# Building on a strand edge of an anti-sigma factor antagonist

An exposed β-strand offers backbone hydrogen bonds, but water can make those too. A binder must replace that water while fitting a mixture of oily and charged side chains. That is the problem posed by this bacterial anti-sigma factor antagonist, where the strand runs beside a helix.

Target: MFNTMRIEIEAPTSAGQAVIQLHGKLDANTTMIVEQTLLSEIAAGQKHLVIDCANMDFISSAGLKALIMAIKKTKVFGGTITLVALQKNVKDVLDMSGLLPLFIIQDTRAGTAK

Starting 68-residue minibinder: MSKKKEIDKEFDDAEEEVQSNKGKAKIFFELPIGGKIIKIELTIKSESPEEAIKLIERQRKLFKKALN

The binder's second strand pairs with the target's strand, and its second helix lies against the target's helix. Every structure and outcome here is computed, and nothing has been measured. Each candidate makes one or more swaps in the incumbent, the best design so far, and is compared with it.

## The paired strands and the neighboring helix

What does E41V/Q59K/F63L do? Binder E41 pairs with target M5 and I7 and forms a salt bridge to R6. Binder Q59 touches target I9 and hydrogen-bonds to target E41, while binder F63 rests on target I33.

Prediction: The candidate ranks far worse, with no reliable bound arrangement. It removes a salt bridge, adds a charge beside target I9 and shrinks an aromatic contact, and any of these could be responsible.

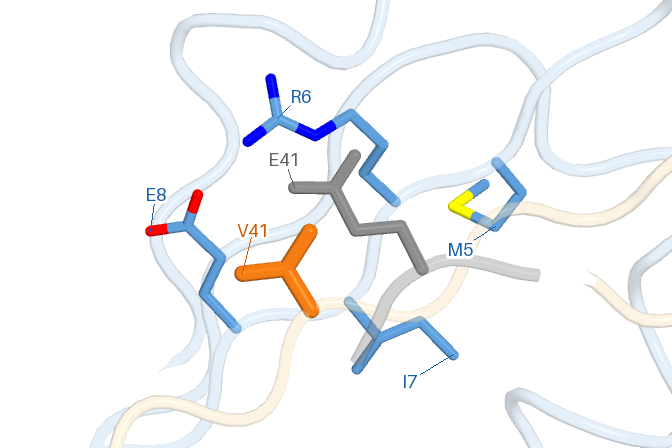
E41V near target M5, R6, I7 and E8, with the old side chain gray, the new one orange and target residues blue. Here and below, any dashes link polar atoms that lie close in one sampled model; a bond that most other predictions lack is treated as absent in the text.

How about A66Q, where the binder's alanine only grazes target M32?

Prediction: The rank holds steady. Glutamine settles against M32, but small contact gains and a loss elsewhere add up to no clear benefit.

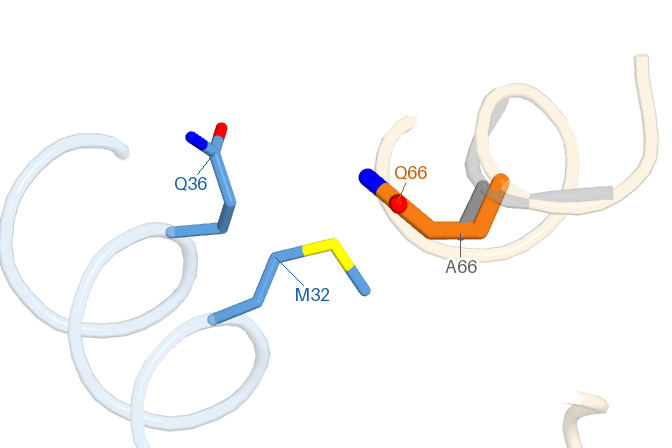
A66Q near target M32 and Q36.

What happens with K45P? Binder K45 forms a salt bridge with target E8, touches E10 and makes backbone hydrogen bonds with I9 and A11.

Prediction: The swap is predicted to destabilize the complex severely, leaving no dependable pose. Proline lacks both the charge and the backbone NH, so it probably disrupts strand pairing along with the salt bridge.

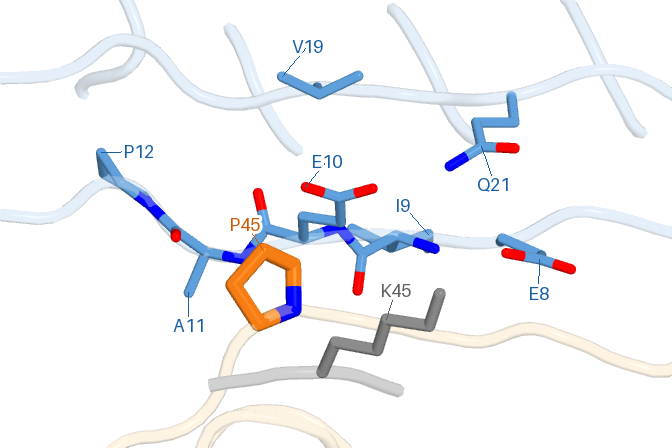
K45P, laid onto the earlier design's pose, near target E8, I9, E10 and A11.

## Position 59 and target I9

What follows from Q59G, which removes the binder side chain touching target I9 and E41?

Prediction: It ranks worse. Glycine keeps no lasting target contact, so it likely leaves a gap, and it may also loosen the helix.

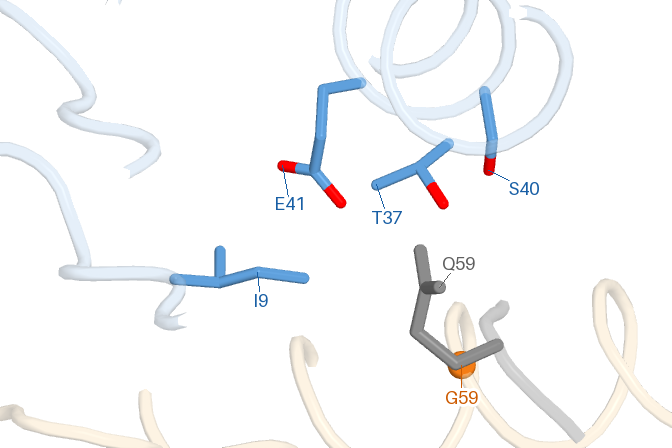
Q59G near target I9, T37, S40 and E41.

And Q59M, replacing that same glutamine?

Prediction: This swap is predicted to strengthen binding and gives a new incumbent. Methionine keeps the contact with target I9 but loses the hydrogen bond, and elsewhere binder K36 gains one to target N29. Together with the glycine result, this suggests that nonpolar filling matters more here than a polar partner for target E41.

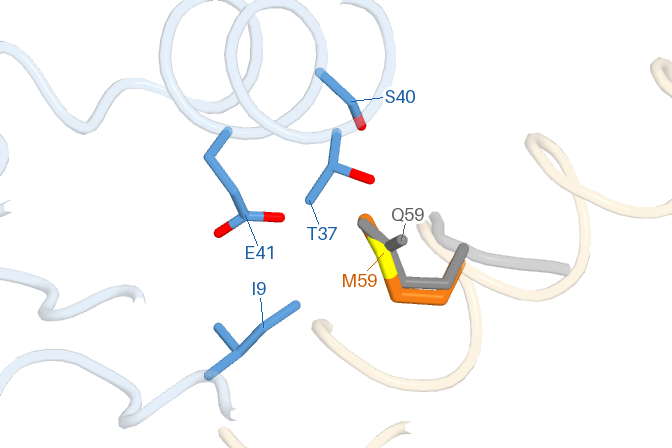
Q59M near target I9, T37, S40 and E41.

## Charges and packing across the site

How does I33V/E41R/L42F fare? Binder I33 contacts target M32 and I33, binder E41 pairs its charge with target R6, and binder L42 touches target I7.

Prediction: The predicted effect is strongly negative. Valine shifts to target N29, and phenylalanine reaches target I7 and I9. Arginine keeps the backbone bonds but sits near the equally positive target R6. Repulsion is plausible, though the swaps cannot be separated.

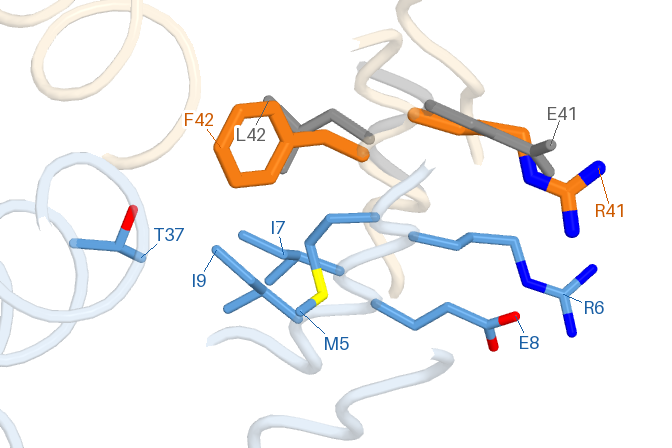
E41R and L42F near target M5, R6, I7, E8, I9 and T37.

What about R58H? Binder R58 makes a salt bridge with target E41 and leans on A44.

Prediction: The candidate ranks much worse and has no convincing pose. Histidine is shorter and mostly uncharged, so it probably cannot replace that ion pair.

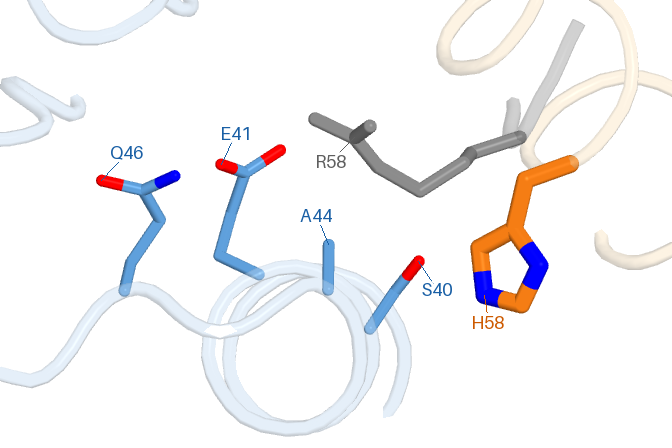
R58H near target S40, E41 and A44.

Does K4D/T43V/E51A change anything? Binder K4 and E51 have no persistent target contacts, while T43 pairs with target I7 and I9 and touches E8.

Prediction: The rank is essentially unchanged. Valine, β-branched like threonine, preserves the pairing and also touches target R6. Binder A51 just brushes target A11, and D4 stays clear of the target.

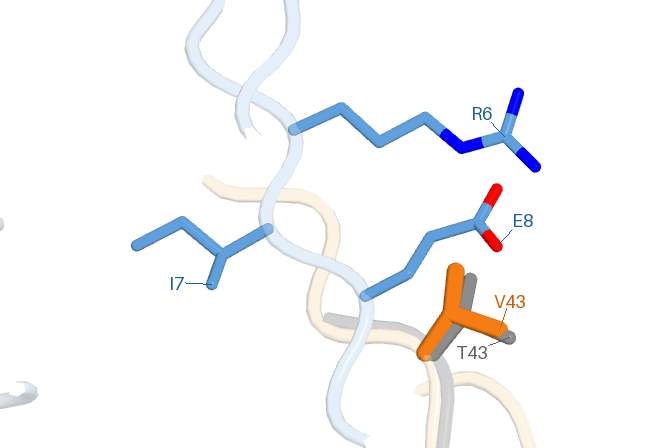
T43V near target R6, I7 and E8.

What comes of I44E, at a binder residue only lightly touching target I9?

Prediction: It is predicted to weaken binding sharply, and no trustworthy pose emerges. So faint a contact hardly explains this. The isoleucine may belong to the binder's own core, where burying a charge would be costly.

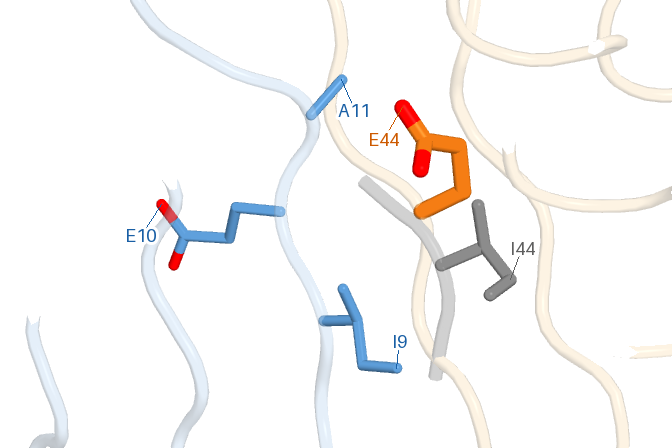
I44E near target I9, E10 and A11.

Where does L55V land? Binder L55 also sits against target I9.

Prediction: It ranks better and becomes the incumbent. Valine retains that contact, and binder I44 now presses on I9 too. The smaller side chain may let its neighbors fit more closely.

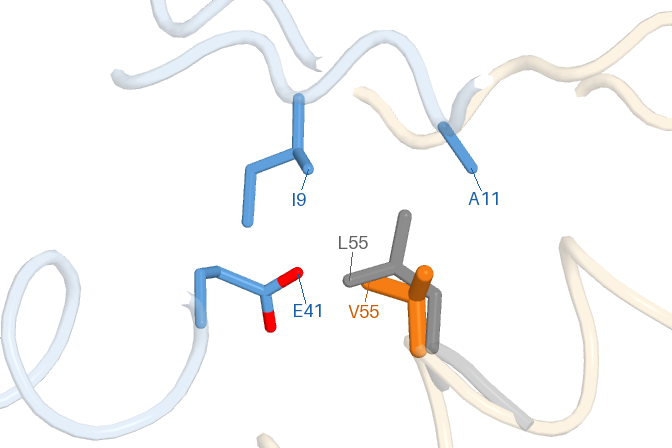
L55V near target I9, A11 and E41.

## The two ends of the strand

What is the effect of I33L/K39L/F63W? Binder I33 and F63 both contact target I33, and the former also meets M32. Binder K39 lies on target F2 and T4, with backbone bonds to N3 and M5.

Prediction: This candidate ranks far worse. Tryptophan still meets target I33, but binder L33, I38 and I40 do not, and binder L39 misses target F2. Poorer packing around target I33 may contribute, though no single swap can be blamed.

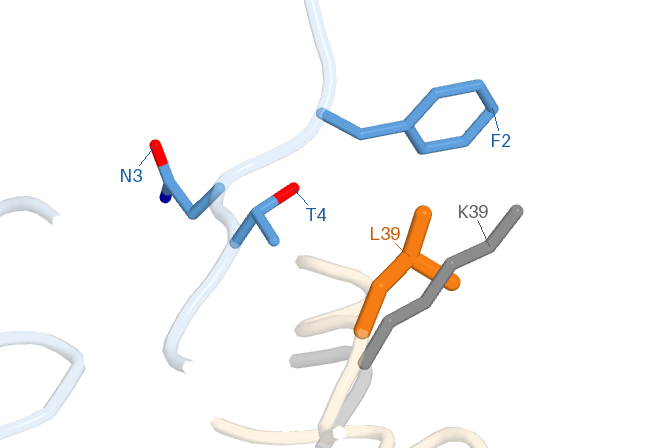
K39L near target F2, N3 and T4.

Does S46G matter? This binder loop serine touches target A11.

Prediction: The predicted effect is neutral. Glycine barely reaches A11, suggesting that the serine's contact contributes little.

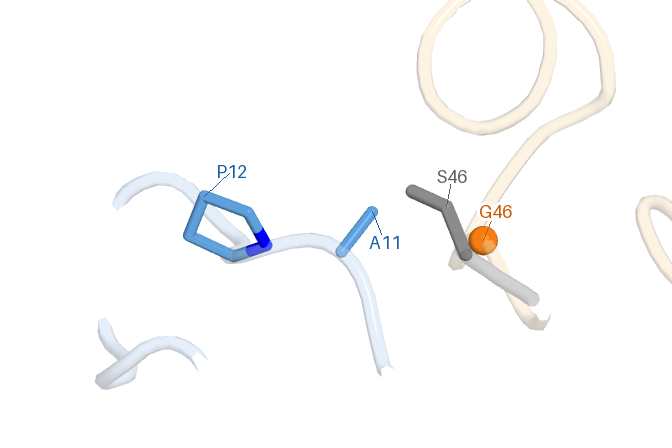
S46G near target A11 and P12.

What does K39Q/E47D/L62Y bring? Binder K39 covers target F2 and T4, binder E47 touches target T13, and binder L62 meets target Q36.

Prediction: The combination ranks worse. Glutamine keeps only its backbone bonds, aspartate loses touch with the target, and tyrosine moves to target L39 and S40. Lost packing could explain the drop, but each swap's share is unknown.

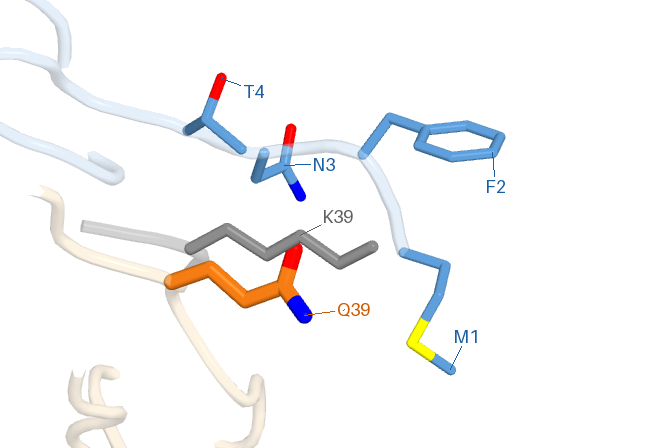
K39Q near target F2, N3 and T4.

And K39I alone, at that lysine over target F2 and T4?

Prediction: The swap is predicted to weaken binding. Isoleucine retains the backbone bonds and the T4 contact but misses F2 here. Lysine's flexibility or charge may suit this end of the strand, although the contacts do not settle why.

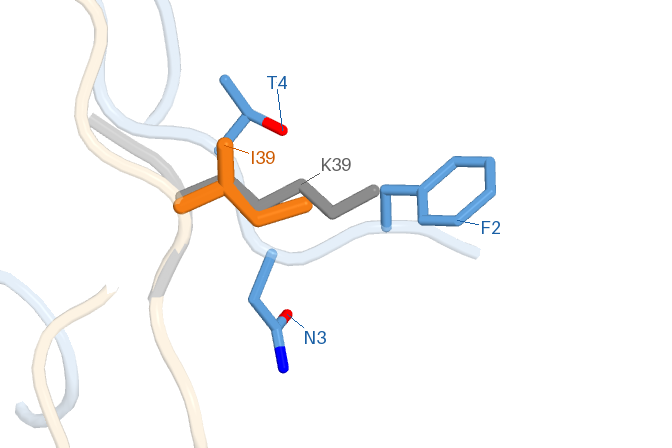
K39I near target F2, N3 and T4.

## Side chains facing the target's helix

What about I40L, where the binder's isoleucine rests on target I33?

Prediction: It ranks about level with the incumbent. Leucine touches target M5 and I7 as well as I33, so additional contacts need not mean a better design.

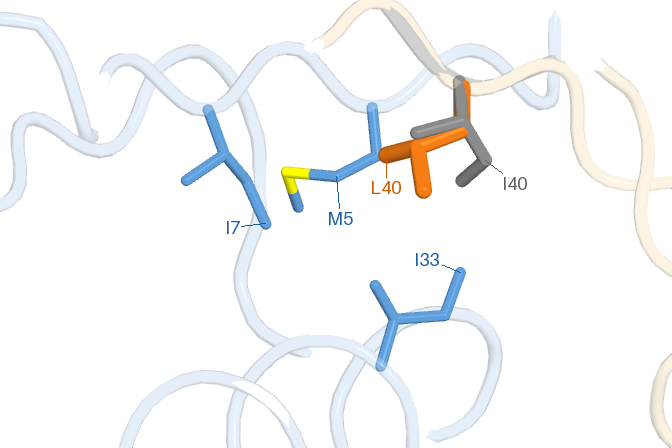
I40L near target M5, I7 and I33.

How does L62V compare, shortening the binder side chain on target Q36?

Prediction: There is no clear change. Valine still reaches Q36, and contacts gained and lost elsewhere appear to balance.

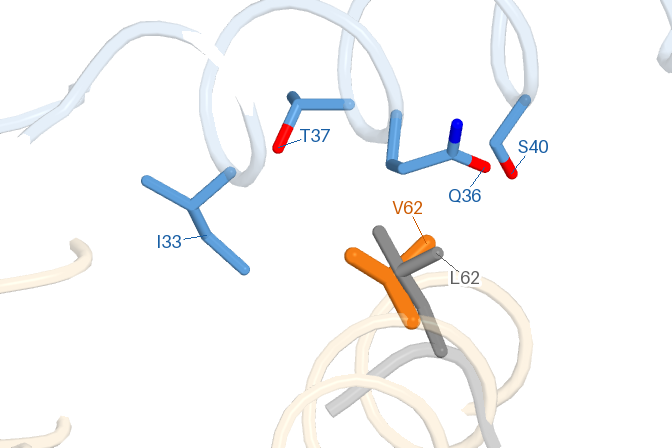
L62V near target I33, Q36, T37 and S40.

What happens with R58Q, at the binder arginine paired with target E41?

Prediction: A large loss of binding strength is predicted. Glutamine only skims target S40, E41 and A44, and the salt bridge is gone. As with histidine, the likely shortfall is in reach and positive charge.

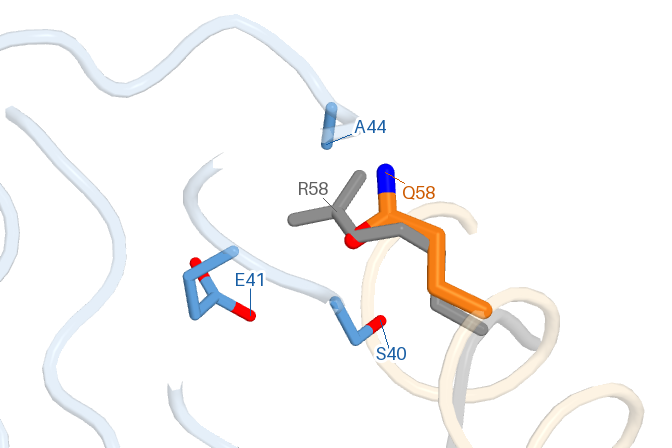
R58Q near target S40, E41 and A44.

## The rim of the interface

What does T43V/S46Q/A66L do? Binder T43 pairs with the target strand and touches its E8, binder S46 meets target A11, and binder A66 has no stable contact.

Prediction: The candidate ranks far better and takes over as incumbent. Valine adds contact with target R6, glutamine hydrogen-bonds to the backbone of target I9 and E10, and leucine lies against target Q36. T43V appeared earlier in a neutral combination, which hints at the other swaps or at cooperation, but none is isolated.

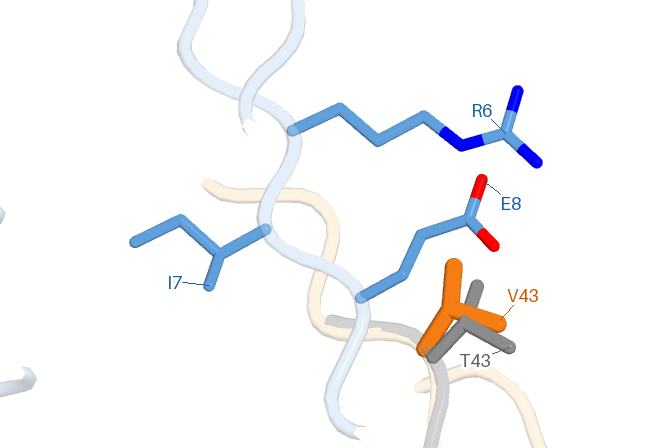
T43V near target R6, I7 and E8.

How does K5E/K39I/E41D perform? Binder K5 makes no regular target contact. Binder K39 and E41 pair with the target strand and touch its T4 and R6 respectively, the latter now without a salt bridge.

Prediction: The predicted effect is negative. Binder E5 stays out of contact, D41 forms a salt bridge with target R6, and I39 reaches target F2, while binder L31 loses target I33. These contacts leave the drop largely unexplained. K39I also ranks worse alone, making it a suspect, and an F2 contact is evidently no guarantee.

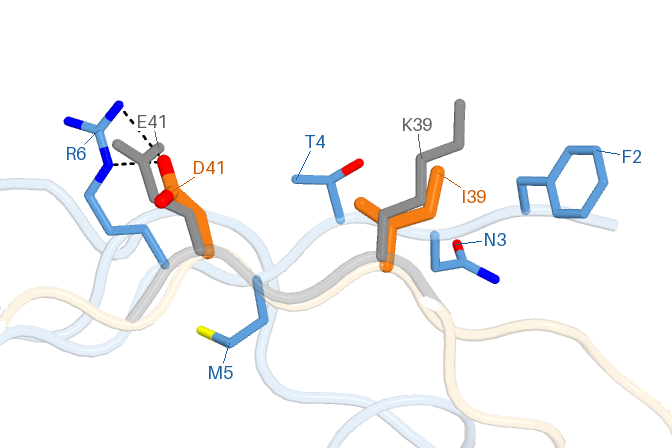
E41D and K39I near target F2, N3, T4, M5 and R6.

## What this target wants

The best design carries T43V/S46Q/L55V/Q59M/A66L. It ranks far better than the start, and its interface is predicted with confidence.

Best design: MSKKKEIDKEFDDAEEEVQSNKGKAKIFFELPIGGKIIKIELVIKQESPEEAIKVIERMRKLFKKLLN

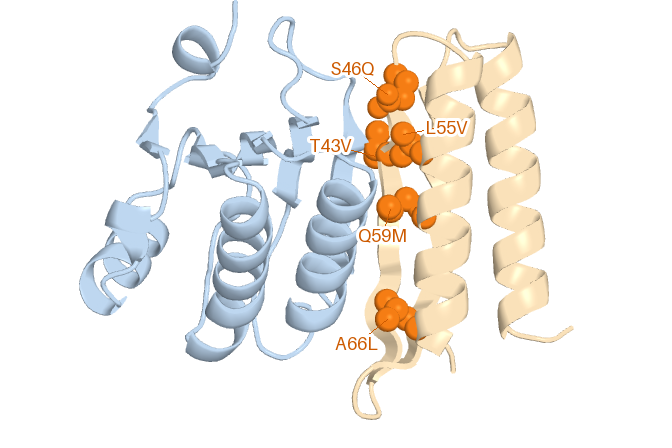
The whole complex, with the target pale blue, the binder pale orange and side chains that differ from the start as orange spheres.

The predictions favor unbroken backbone pairing from binder positions 39, 41, 43 and 45 to the target strand between N3 and A11. Beside it, they favor a fitted nonpolar cluster around target I9, made of binder V55, M59 and L42, with I44 kept hydrophobic. Binder R58 supplies the long, positive side chain for target E41, and lysine is the preferred residue among those tried at binder 39 and 45.

Binder L31, I33, I38, I40 and F63 cover target I33, with leucine tolerated at 40 and valine at nearby 62. Binder V43, Q46 and L66 are favored as a set, extending contact along the target's strand and helix.

The predictions argue against proline at binder 45, an acid at 44, glycine at 59 and shorter neutral residues at 58. They also suggest caution with a positive charge facing target R6, although that evidence comes only from combined swaps.